# Fitting an Antibody to Immunity Protein 8

The surface this antibody covers lies mostly on helices, with a few loop residues at its margin. It is mixed ground: leucine, isoleucine, phenylalanine and alanine offer greasy contact, acidic residues stand among them, and an arginine adds positive charge. The target is immunity protein 8 from Flavobacteriales, and the binder is the paired variable domains of an antibody.

Target sequence: MSVEQTDKIDFISITPNQKVQLTISDHLEWDENGDHILILQKKLNAYLDFIESGQIPKNYSSAREKGIIISISIKFFPNEFALNFLKEAEKIISSAGYEFSWEYHP

Starting design, heavy then light chain: VH: EVKLVESGGGLVKPGGSLKLSCAASGFTLSDYVMSWVRQTADKRLEWVASIFITGQKRYSGSVKGRFTISRDIARNILYLQMSSLRSEDTAMYYCARLRLFSSDESHWGQGTLVTVSS VL: DVVVTQTPLSLPVSLGDQASISCRSSEVTEFALLFGGFEWYLQKPGQSPKLLIYKISNRAPGVPDRFSGSGSGTDFTLKISRVEAEDLGVYYCFDSIQVPFKFGGGTKLEIK

Here is the predicted structure of the unmutated complex.
């Protein structure tokens, strides 16, 4: 599963802190036209829709109450526009009561 | 079938307190972000409060510090505890499962009227 | 806080007219991308609000195709291509991208 499959959850796990973590696997290079950012935005919206439509499996219900994390594992280091997008995404996702992070994994 | 039924509204004097309830059926309340929205006599709608599925609570600036949203997961009931009521709080109070980021339909109750008057 | 300005406040029409309702959000992201939480509701007399449009331009289930939403940045529009009697009521836009969530002030669609 990867970021291009914008209607899918790539990975769901329980953290050591007993939170639900929903992870995007982002393997795309950053383009000058912002096509990758549009794909990532669609993917993030699908993750939010999954969370808020009650689709997190019941066996995660206790961990879900401790916290929900949306994270992105990024293969190619973000350019300036992508860094600004990620900052804005953090603000919006945090305002909805979820945690957001991303990590560079080349 | 999703159903939301509010209760607990009434007439109260300024400075008073009131607790609203919303009985939810057809879904598990704790799986969704649940909200209170109010409508004043001039038909303006105002978001009042939400409780997120993690249990985190958010409030509009107009009610922060005076109102508390909560839920009873076992009984599937959403609450709004209102304190230090003002005439500006007079409104029809709706319990709602708003879509926010979801693609599902929104679901609203019928409302319960709160009147704050001397 | 986000301020949402909705115009017009009253929109008198004849049946069959096209109608257009606008909302403007005070928050602008300088980046090309916003999460699409901008919605439109219709409240008919004696009823709770009903969702018409979500994520700027998607029609909710059962909403006729004469309703369309559009917009970007700070400016959002709901259009009704041919107003029918069942379309009368008060329309609200709703900015739910981030807390605090804000409704527009409402537009009453009524017969001339």
């Amino acid at each position: 599963m990867s970021v291009e499959q914008t209607d899918k959850i790539d990975f769901i796990s329980i953290t050591p802190n007993q939170k639900v973590q929903l992870t995007i696997s982002d393997h795309l290079e950053w383009d000058e036209n912002g096509d990758h950012i549009l794909i990532l935005q669609k993917k993030l919206n699908a993750y939010l829709d999954f969370i808020e439509s009650g689709q997190i499996p019941k066996n995660y219900s206790s961990a879900r109450e401790k916290g929900i994390i949306i994270s992105i594992s990024i293969k190619f280091f973000p350019n300036e526009f992508a860094l600004n997008f990620l900052k804005e995404a953090e603000k919006i996702i945090s305002s909805a009561g979820y945690e957001f992070s991303w990590e560079y994994h080349p | 079938e999703v159903k939301l039924v509010e209760s607990g509204g009434g007439l109260v004097k300024p400075g008073g307190s009131l607790k609203l309830s919303c009985a939810a059926s057809g879904f598990t309340l704790s799986d969704y972000v649940m909200s209170w929205v109010r409508q004043t006599a001039d038909k303006r709608l105002e978001w009042v409060a939400s409780i997120f599925i993690t249990g985190q609570k958010r409030y509009s600036g107009s009610v922060k510090g005076r109102f508390t949203i909560s839920r009873d997961i076992a009984r599937n009931i959403l609450y709004l505890q209102m304190s230090s009521l003002r005439s500006e709080d007079t409104a029809m109070y709706y319990c709602a499962r708003l879509r926010l980021f979801s693609s599902d339909e929104s679901h609203w109750g019928q409302g319960t009227l709160v009147t704050v008057s001397s | 806080d986000v301020v949402v300005t909705q115009t017009p406040l009253s929109l008198p029409v004849s049946l069959g007219d096209q109608a257009s309702i606008s909302c403007r959000s005070s928050e602008v992201t300088e980046f090309a991308l916003l999460f699409g939480g901008f919605e439109w509701y219709l409240q008919k007399p004696g009823q709770s609000p009903k969702l018409l449009i979500y994520k700027i331009s998607n029609r909710a289930p059962g909403v006729p195709d004469r309703f369309s939403g559009s917009g970007s940045g700070t400016d959002f529009t709901l259009k009704i291509s041919r107003v029918e009697a069942e379309d009368l009521g008060v329309y609200y836009c709703f900015d739910s991208i981030q807390v605090p969530f804000k409704f527009g002030g409402g537009t009453k669609l009524e017969i001339k």

Binder residues carry the prefix H: or L:, and residues without a prefix belong to the target. Numbering runs sequentially along each chain. The structures and binding changes described here are a model's predictions, not observations. Each design edits the current lead, at first the starting design, and replaces it only if predicted to bind better.

## CDR-H3 beside Ser53

The first design puts leucine in place of H:Asp104, which has no steady contact with the target. The edit is predicted to be advantageous, and this design becomes the current lead. H:Leu104 now rests against Ser53, while H:Thr54 and H:Gln56 gain hydrogen bonds to the backbone of Gly97. Probably a nonpolar side chain suits this spot better than an unpaired charge.

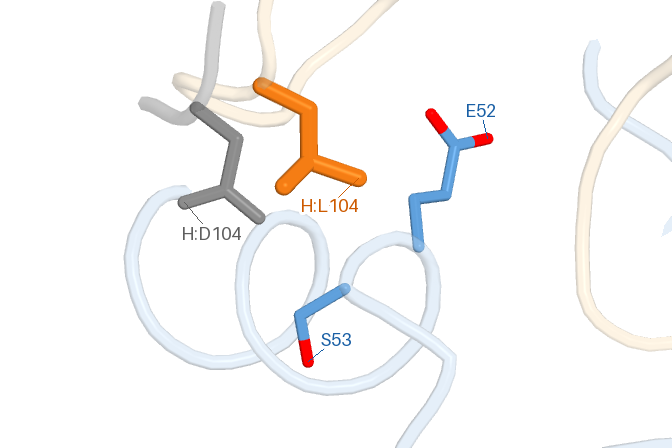
Leucine in place of H:Asp104 near Glu52 and Ser53, with the old side chain in gray, the new one in orange and the target's residues in blue. Dashes in these pictures mark polar contacts in a single prediction; the discussion ignores those that don't recur across predictions.

## The light chain over Ile92

Next comes tryptophan in place of L:Phe35, a CDR-L1 residue lying against Leu44, Leu48, Ala89 and Ile92. Predicted affinity decreases, so the lead stands. The larger ring loses Leu48 but reaches Gln41, Asn45 and Phe85. These contacts do not explain the loss.

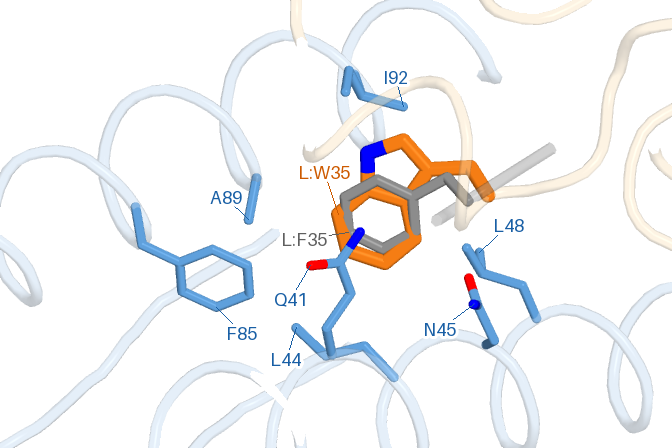
Tryptophan in place of L:Phe35, with Gln41, Leu44, Asn45, Leu48, Phe85, Ala89 and Ile92.

Another design combines threonine in place of H:Ser106, leucine in place of L:Ile97 and leucine in place of L:Gln98. H:Ser106 has no steady contact, L:Ile97 touches Ile92, and L:Gln98 touches Ile92 and Ser95. The set is predicted to be tolerated, with affinity about unchanged, and the lead is kept. L:Leu97 still covers Ile92, and L:Leu98 exchanges Ser95 for Lys91. Leucine and isoleucine are similar in size and greasiness, which may be why little changes.

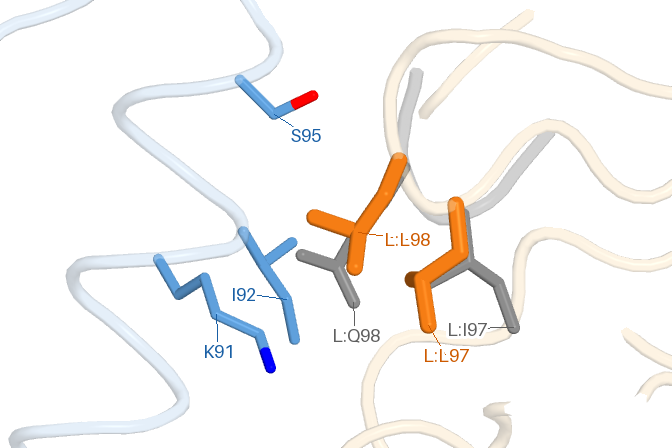
Leucine in place of L:Gln98 and of L:Ile97, with Lys91, Ile92 and Ser95.

## The heavy-chain loops from Asp49 to Gly97

Here glutamate replaces both H:Ser30 and H:Thr54, and serine replaces L:Phe35. H:Ser30 hydrogen-bonds to Arg64; H:Thr54 touches Gly67, Ile68 and Tyr98 and bonds to the backbone of Gly97; L:Phe35 covers Leu44, Leu48, Ala89 and Ile92. The combination is expected to reduce affinity severely and is dropped. The model finds no placement it trusts, so there are no new contacts to read. Serine is too small and polar to replace phenylalanine's greasy contact, a likely part of the problem.

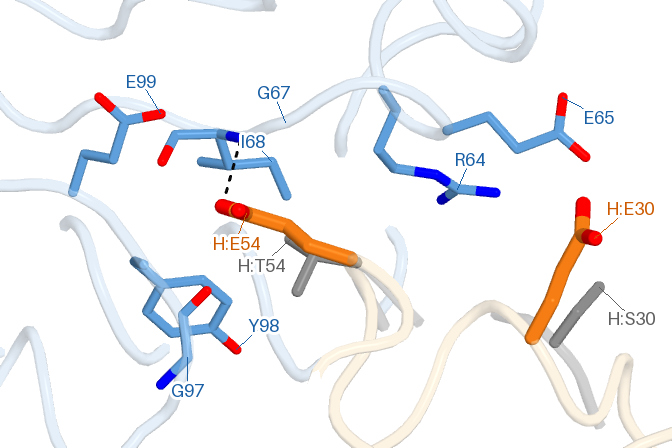
Glutamate in place of H:Thr54 and of H:Ser30, with Arg64, Glu65, Gly67, Ile68, Gly97, Tyr98 and Glu99.

The following design has asparagine in place of H:Leu100, histidine in place of H:Phe101 and histidine in place of L:Leu34. H:Leu100 only grazes Glu52. H:Phe101 lies on Leu48, Glu52, Ile92 and Ala96, and its backbone bonds to Glu52. L:Leu34 touches Leu38 and Gln41, with a backbone bond to Asn45. Predicted affinity decreases, and the lead remains. H:His101 hydrogen-bonds to Asp49 and Glu52 but leaves the nonpolar residues; L:His34 keeps only its backbone bond. The new polar contacts probably do not repay the lost greasy ones.

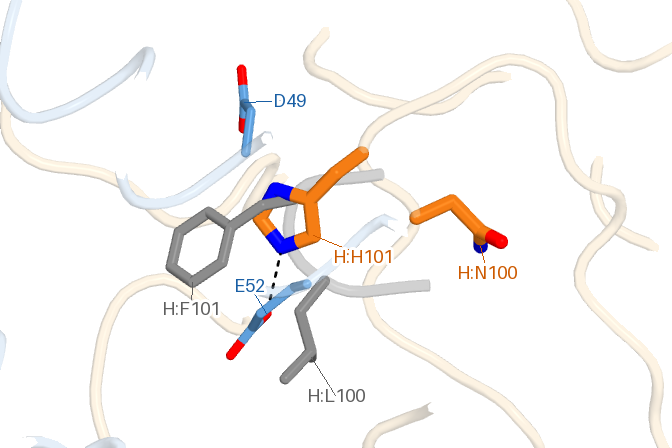
Histidine in place of H:Phe101 and asparagine in place of H:Leu100, with Asp49 and Glu52 and the old binder laid onto the new pose.

Now threonine replaces H:Asp31 and H:Gln56, and leucine replaces L:Ala32. H:Asp31 forms a salt bridge with Arg64 and touches Pro57, H:Gln56 bonds to the backbone of Gly97, and L:Ala32 scarcely meets Ile92. Together the edits are predicted to be highly damaging, and they are not carried forward. H:Thr31 makes only glancing contact near Arg64, and H:Thr56 loses its hydrogen bond. Uncharged threonine cannot replace the salt bridge, which may account for some of the loss.

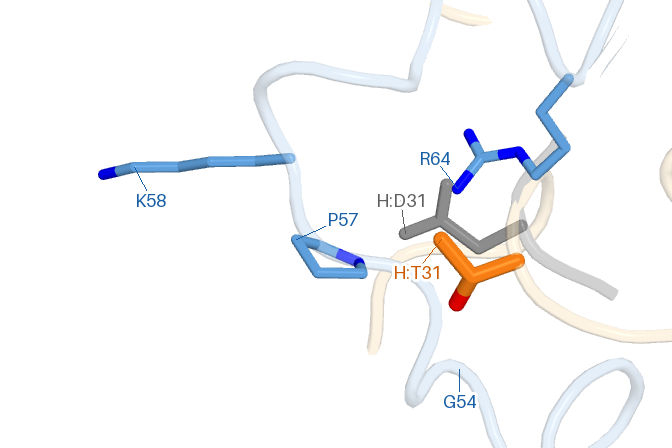
Threonine in place of H:Asp31, with Gly54, Pro57, Lys58 and Arg64.

## Both chains along the helices

A single edit follows: leucine in place of L:Gln98, which touches Ile92 and Ser95. It is predicted to be tolerated, neither better nor worse, so the lead is unchanged. L:Leu98 meets Lys91 and Ile92 instead, perhaps an even exchange.

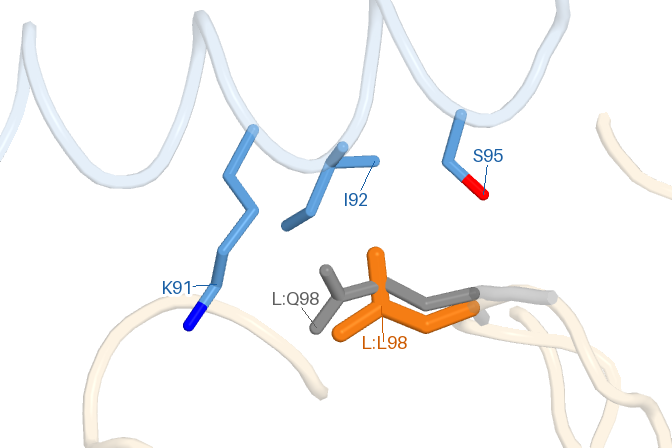
Leucine in place of L:Gln98, with Lys91, Ile92 and Ser95.

Another lone edit puts serine in place of L:Ile97, whose side chain rests on Ile92. Predicted affinity falls sharply, and the edit is discarded. L:Ser97 hardly reaches Ile92, and contacts from H:Ser102, H:Ser103 and L:Gln98 disappear too. A small polar side chain is likely a poor partner for isoleucine.

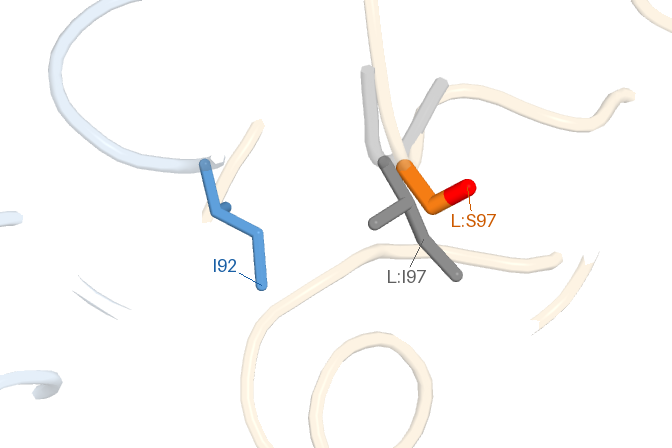
Serine in place of L:Ile97, with Ile92.

In the next design, aspartate replaces H:Ser30 and H:Phe52, and leucine replaces L:Phe31. H:Ser30 bonds to Arg64, H:Phe52 lies on Ala96, and L:Phe31 touches Phe81, Asn84, Phe85 and Glu88. The set is expected to reduce affinity greatly, leaving the lead in place. Again the model offers no trustworthy placement. A charge where H:Phe52 met nonpolar Ala96 is one plausible cause.

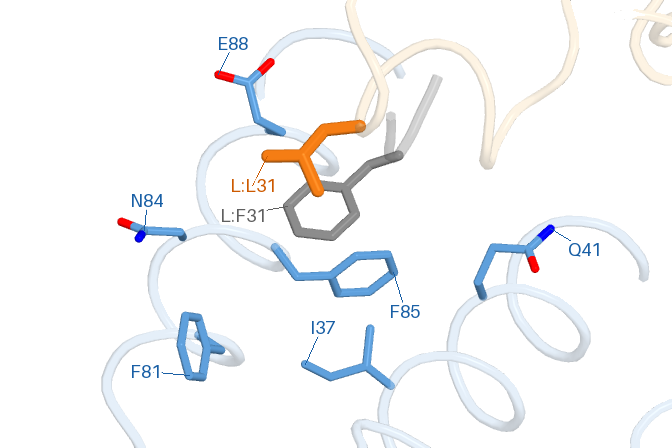
Leucine in place of L:Phe31, with Ile37, Gln41, Phe81, Asn84, Phe85 and Glu88.

Tryptophan in place of L:Phe35 returns, now with leucine in place of L:Gly37 and of L:Ile97. L:Phe35 covers Leu44, Leu48, Ala89 and Ile92; L:Gly37 has no steady contact; L:Ile97 touches Ile92. This trio is expected to enhance affinity by a large margin and becomes the current lead. L:Trp35 spans Gln41, Leu44, Phe85, Ala89 and Ile92 and hydrogen-bonds to Glu88, a bond absent when tryptophan was tried alone. That bond may contribute, but the three edits cannot be separated.

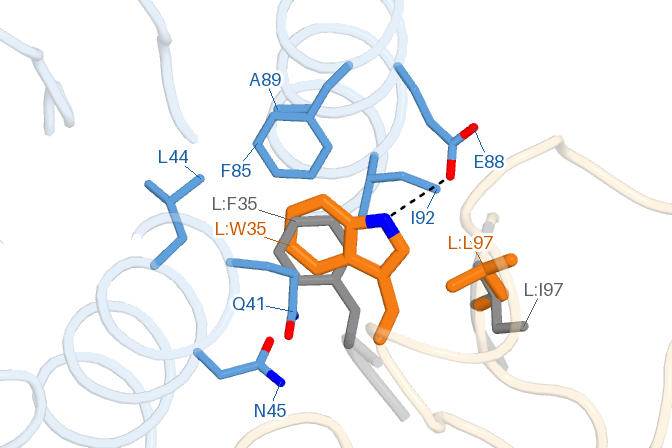
Tryptophan in place of L:Phe35 and leucine in place of L:Ile97, with Gln41, Leu44, Asn45, Phe85, Glu88, Ala89 and Ile92.

From this lead, asparagine replaces H:Asp31, leucine replaces L:Gln98 and tryptophan replaces L:Phe101. H:Asp31 holds a salt bridge with Arg64, L:Gln98 touches Lys91, Ile92 and Ser95, and L:Phe101 has no steady contact. Predicted affinity increases, and the design is the new lead. H:Asn31 hydrogen-bonds to Arg64, L:Leu98 keeps Lys91 and Ile92, and L:Trp101 stays clear of the target. The backbones of L:Leu34 and L:Trp35 now bond to Asn45, which may help; no single edit can be credited.

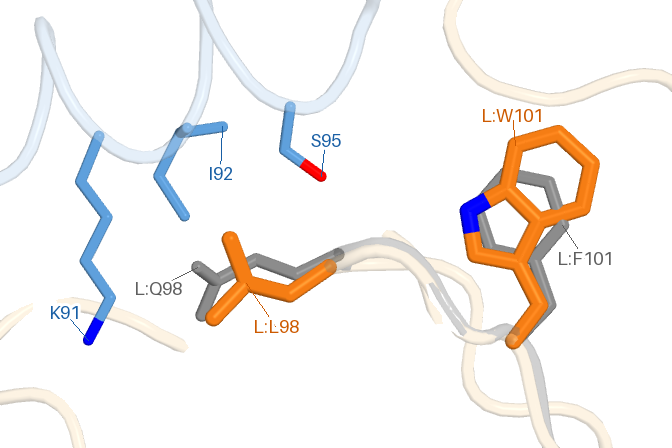
Leucine in place of L:Gln98 and tryptophan in place of L:Phe101, with Lys91, Ile92 and Ser95.

## From Leu48 to Glu88

Three neighbours in CDR-H3 change next: valine in place of H:Phe101, leucine in place of H:Ser102 and glycine in place of H:Ser103. H:Phe101 touches Leu48 and Glu52 and bonds to Glu52 through its backbone, H:Ser102 touches Glu52 and Ser53, and H:Ser103 hydrogen-bonds to Asp49. The edits are predicted to be severely damaging, and the lead stays. H:Val101 meets Leu48 and Asp49, while the other two only brush Asp49. Glycine has no side chain to bond with, a likely part of the loss.

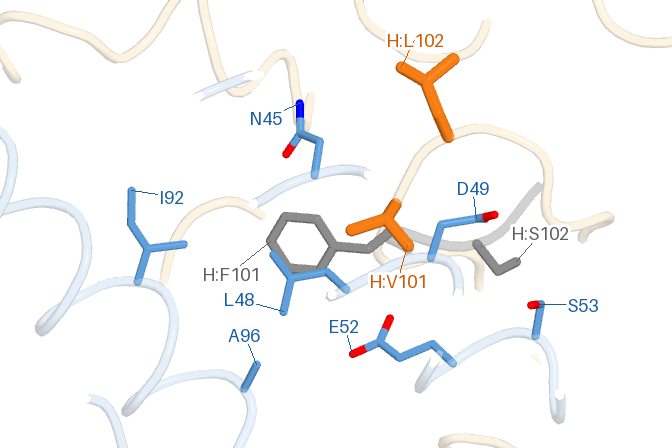
Valine in place of H:Phe101 and leucine in place of H:Ser102, with Asn45, Leu48, Asp49, Glu52, Ser53, Ile92 and Ala96.

On the light chain, serine replaces L:Thr29, phenylalanine replaces L:Trp35 and glutamine replaces L:Leu98. L:Thr29 hydrogen-bonds to Glu88, L:Trp35 bonds to Glu88 and covers Gln41, Leu44, Phe85, Ala89 and Ile92, and L:Leu98 touches Lys91 and Ile92. A large drop in affinity is predicted, so none is kept. L:Phe35 retains the greasy contacts, but the bonds to Glu88 vanish. Phenylalanine's ring has no polar group to replace tryptophan's, which fits part of this.

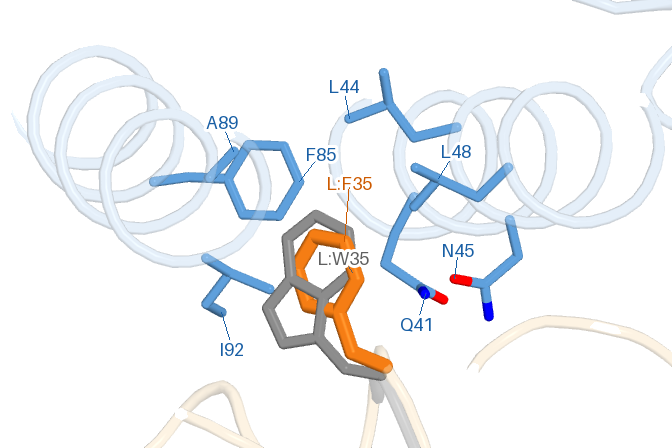
Phenylalanine in place of L:Trp35, with Gln41, Leu44, Asn45, Leu48, Phe85, Ala89 and Ile92.

Asparagine in place of H:Leu100, lysine in place of H:Phe101 and leucine in place of L:Val99 come together. H:Leu100 skims Glu52, H:Phe101 touches Leu48 and Glu52, and the backbones of H:Phe101 and L:Val99 bond to Glu52 and Ser95. The design is predicted to bind far more weakly and is set aside. H:Lys101 forms a salt bridge with Glu52, as does H:Arg99, yet contact with Leu48 is gone. Charge pairing apparently does not compensate for everything lost.

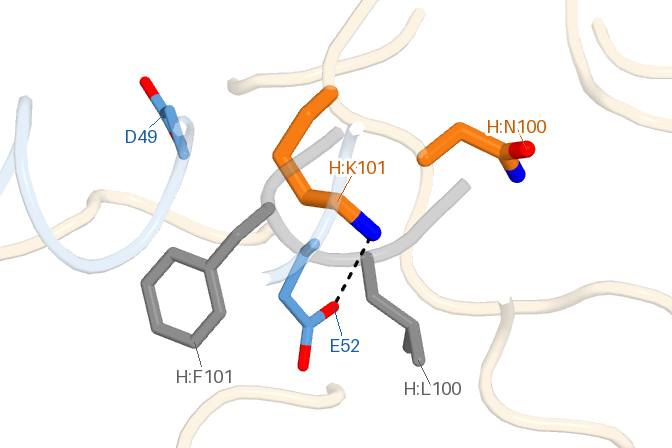
Lysine in place of H:Phe101 and asparagine in place of H:Leu100, with Asp49 and Glu52 and the old binder laid onto the new pose.

Tryptophan now replaces H:Tyr32, tyrosine replaces H:Ile53 and leucine replaces H:Phe101. H:Tyr32 rests on Ser53 and Gly54, H:Ile53 on Ile51, Glu52 and Arg64, and H:Phe101 on Leu48 and Glu52. Predicted affinity decreases greatly; the lead holds. H:Trp32 barely meets Glu52, H:Tyr53 gains Ile56 and Ile68, and H:Leu101 keeps only Leu48. H:Ser103 also loses its bonds to Asp49, and that lost polar anchoring may matter.

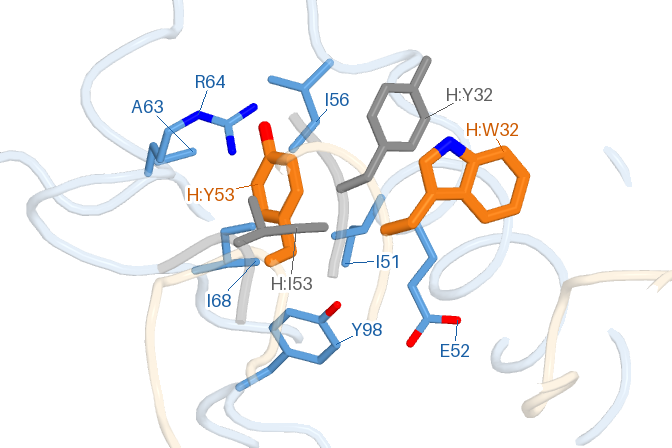
Tyrosine in place of H:Ile53 and tryptophan in place of H:Tyr32, with Ile51, Glu52, Ile56, Ala63, Arg64, Ile68 and Tyr98.

## Ser53, Arg64 and Ser94

Arginine in place of H:Tyr32 joins tyrosine in place of H:Ser103 and alanine in place of L:Leu97. H:Tyr32 touches Ser53 and Gly54, H:Ser103 hydrogen-bonds to Asp49, and L:Leu97 covers Ile92. The trio is expected to reduce affinity, and the lead is retained. H:Arg32 bonds to the backbone of Glu52, but H:Tyr103 and L:Ala97 make only slight contact. Alanine is probably too small to cover Ile92 well.

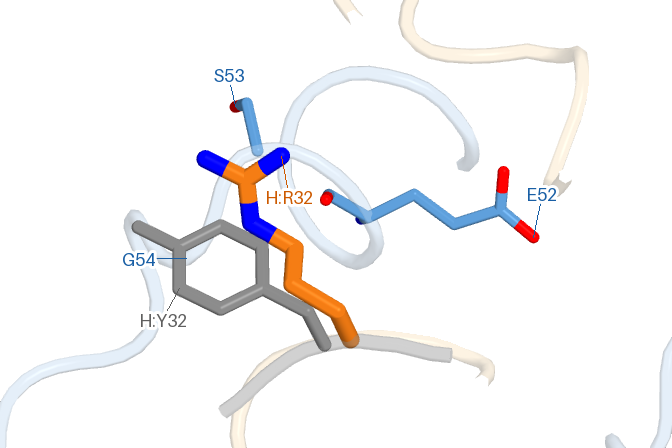
Arginine in place of H:Tyr32, with Glu52, Ser53 and Gly54.

Valine in place of H:Ser30, aspartate in place of H:Asn31 and serine in place of L:Val99 follow. H:Ser30 just reaches Arg64, H:Asn31 hydrogen-bonds to it, and L:Val99 bonds to Ser95 through its backbone. The edits are predicted to be tolerated, with no clear change, and the lead stays. H:Asp31 forms a salt bridge with Arg64, and L:Ser99 adds a side-chain hydrogen bond to Ser95. Either polar residue at H:31 can engage arginine, which may explain the balance.

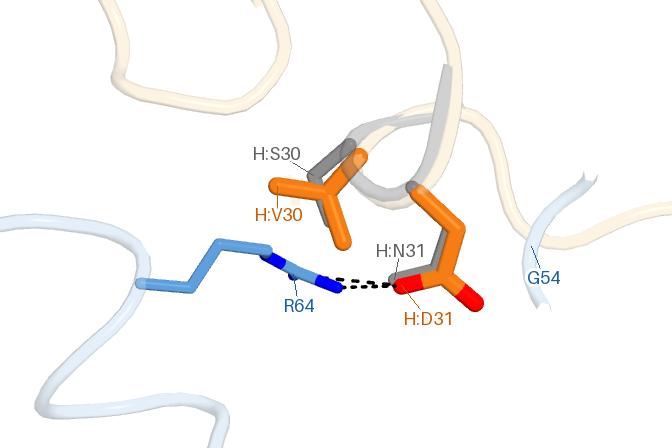
Aspartate in place of H:Asn31 and valine in place of H:Ser30, with Gly54 and Arg64.

Last, tyrosine replaces H:Arg58, leucine replaces L:Phe31 and phenylalanine replaces L:Trp35. H:Arg58 hydrogen-bonds to the backbone of Ser94. L:Phe31 lies on Ile37, Phe81, Phe85 and Glu88, with a backbone bond to Glu88; L:Trp35 also bonds to Glu88 and covers Gln41, Leu44, Phe85, Ala89 and Ile92. The set is predicted to be very damaging and is rejected. H:Tyr58 merely grazes Ser94, and L:Leu31 and L:Phe35 have no bond to Glu88. Losing these polar links is a reasonable, partial explanation.

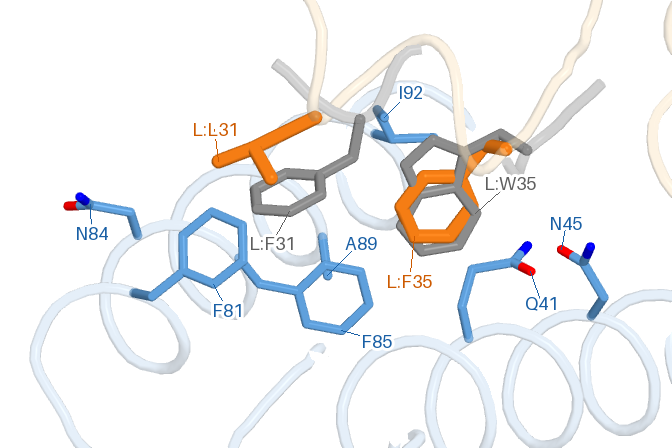
Phenylalanine in place of L:Trp35 and leucine in place of L:Phe31, with Gln41, Asn45, Phe81, Asn84, Phe85, Ala89 and Ile92.

The overall best is therefore the lead that joined H:Asn31, L:Leu98 and L:Trp101 to the earlier edits H:Leu104, L:Trp35, L:Leu37 and L:Leu97. It is predicted to bind far better than the starting design.

Final design, heavy then light chain: VH: EVKLVESGGGLVKPGGSLKLSCAASGFTLSNYVMSWVRQTADKRLEWVASIFITGQKRYSGSVKGRFTISRDIARNILYLQMSSLRSEDTAMYYCARLRLFSSLESHWGQGTLVTVSS VL: DVVVTQTPLSLPVSLGDQASISCRSSEVTEFALLWGLFEWYLQKPGQSPKLLIYKISNRAPGVPDRFSGSGSGTDFTLKISRVEAEDLGVYYCFDSLLVPWKFGGGTKLEIK

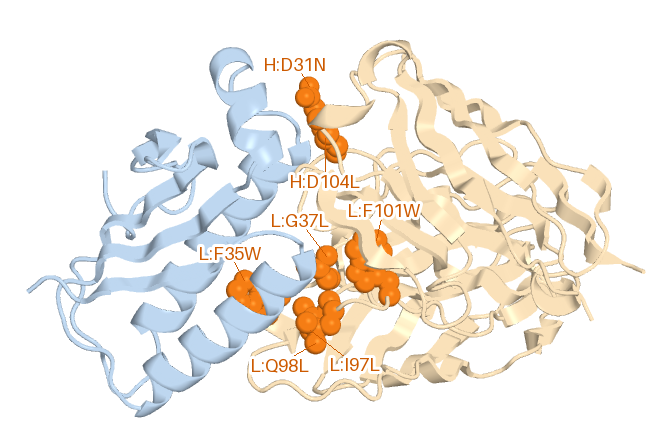
The whole final complex, with the target in pale blue, the binder in pale orange and the side chains that differ from the start as orange spheres.

## What this target wants from a binder

The predictions favor a greasy light-chain center over Ile92. L:97 needs a branched nonpolar side chain: isoleucine and leucine both serve, serine alone is strongly disfavored, and alanine appears only in a weaker set. L:98 accepts glutamine or leucine about equally in the early lead. At L:35, tryptophan depends on its surroundings: unfavorable alone, it belongs to a much stronger trio, and both later sets that restore phenylalanine fare far worse. An aromatic residue at L:31 also looks preferable to leucine, though only combined edits test it.

On the heavy chain, H:104 favors leucine over aspartate, the clearest single gain. H:101 seems to want phenylalanine: histidine, valine, lysine and leucine all occur in weaker sets. H:31 should offer Arg64 a polar partner, either aspartate or asparagine. Tyrosine at H:32, serine at H:103 and arginine at H:58 also look worth keeping, with the same doubt about combined edits.

What to avoid is trading greasy contact for polarity or charge over Leu48, Ile92 and Ala96. Acidic residues at H:52 and H:54 are also best avoided, though neither was tested alone.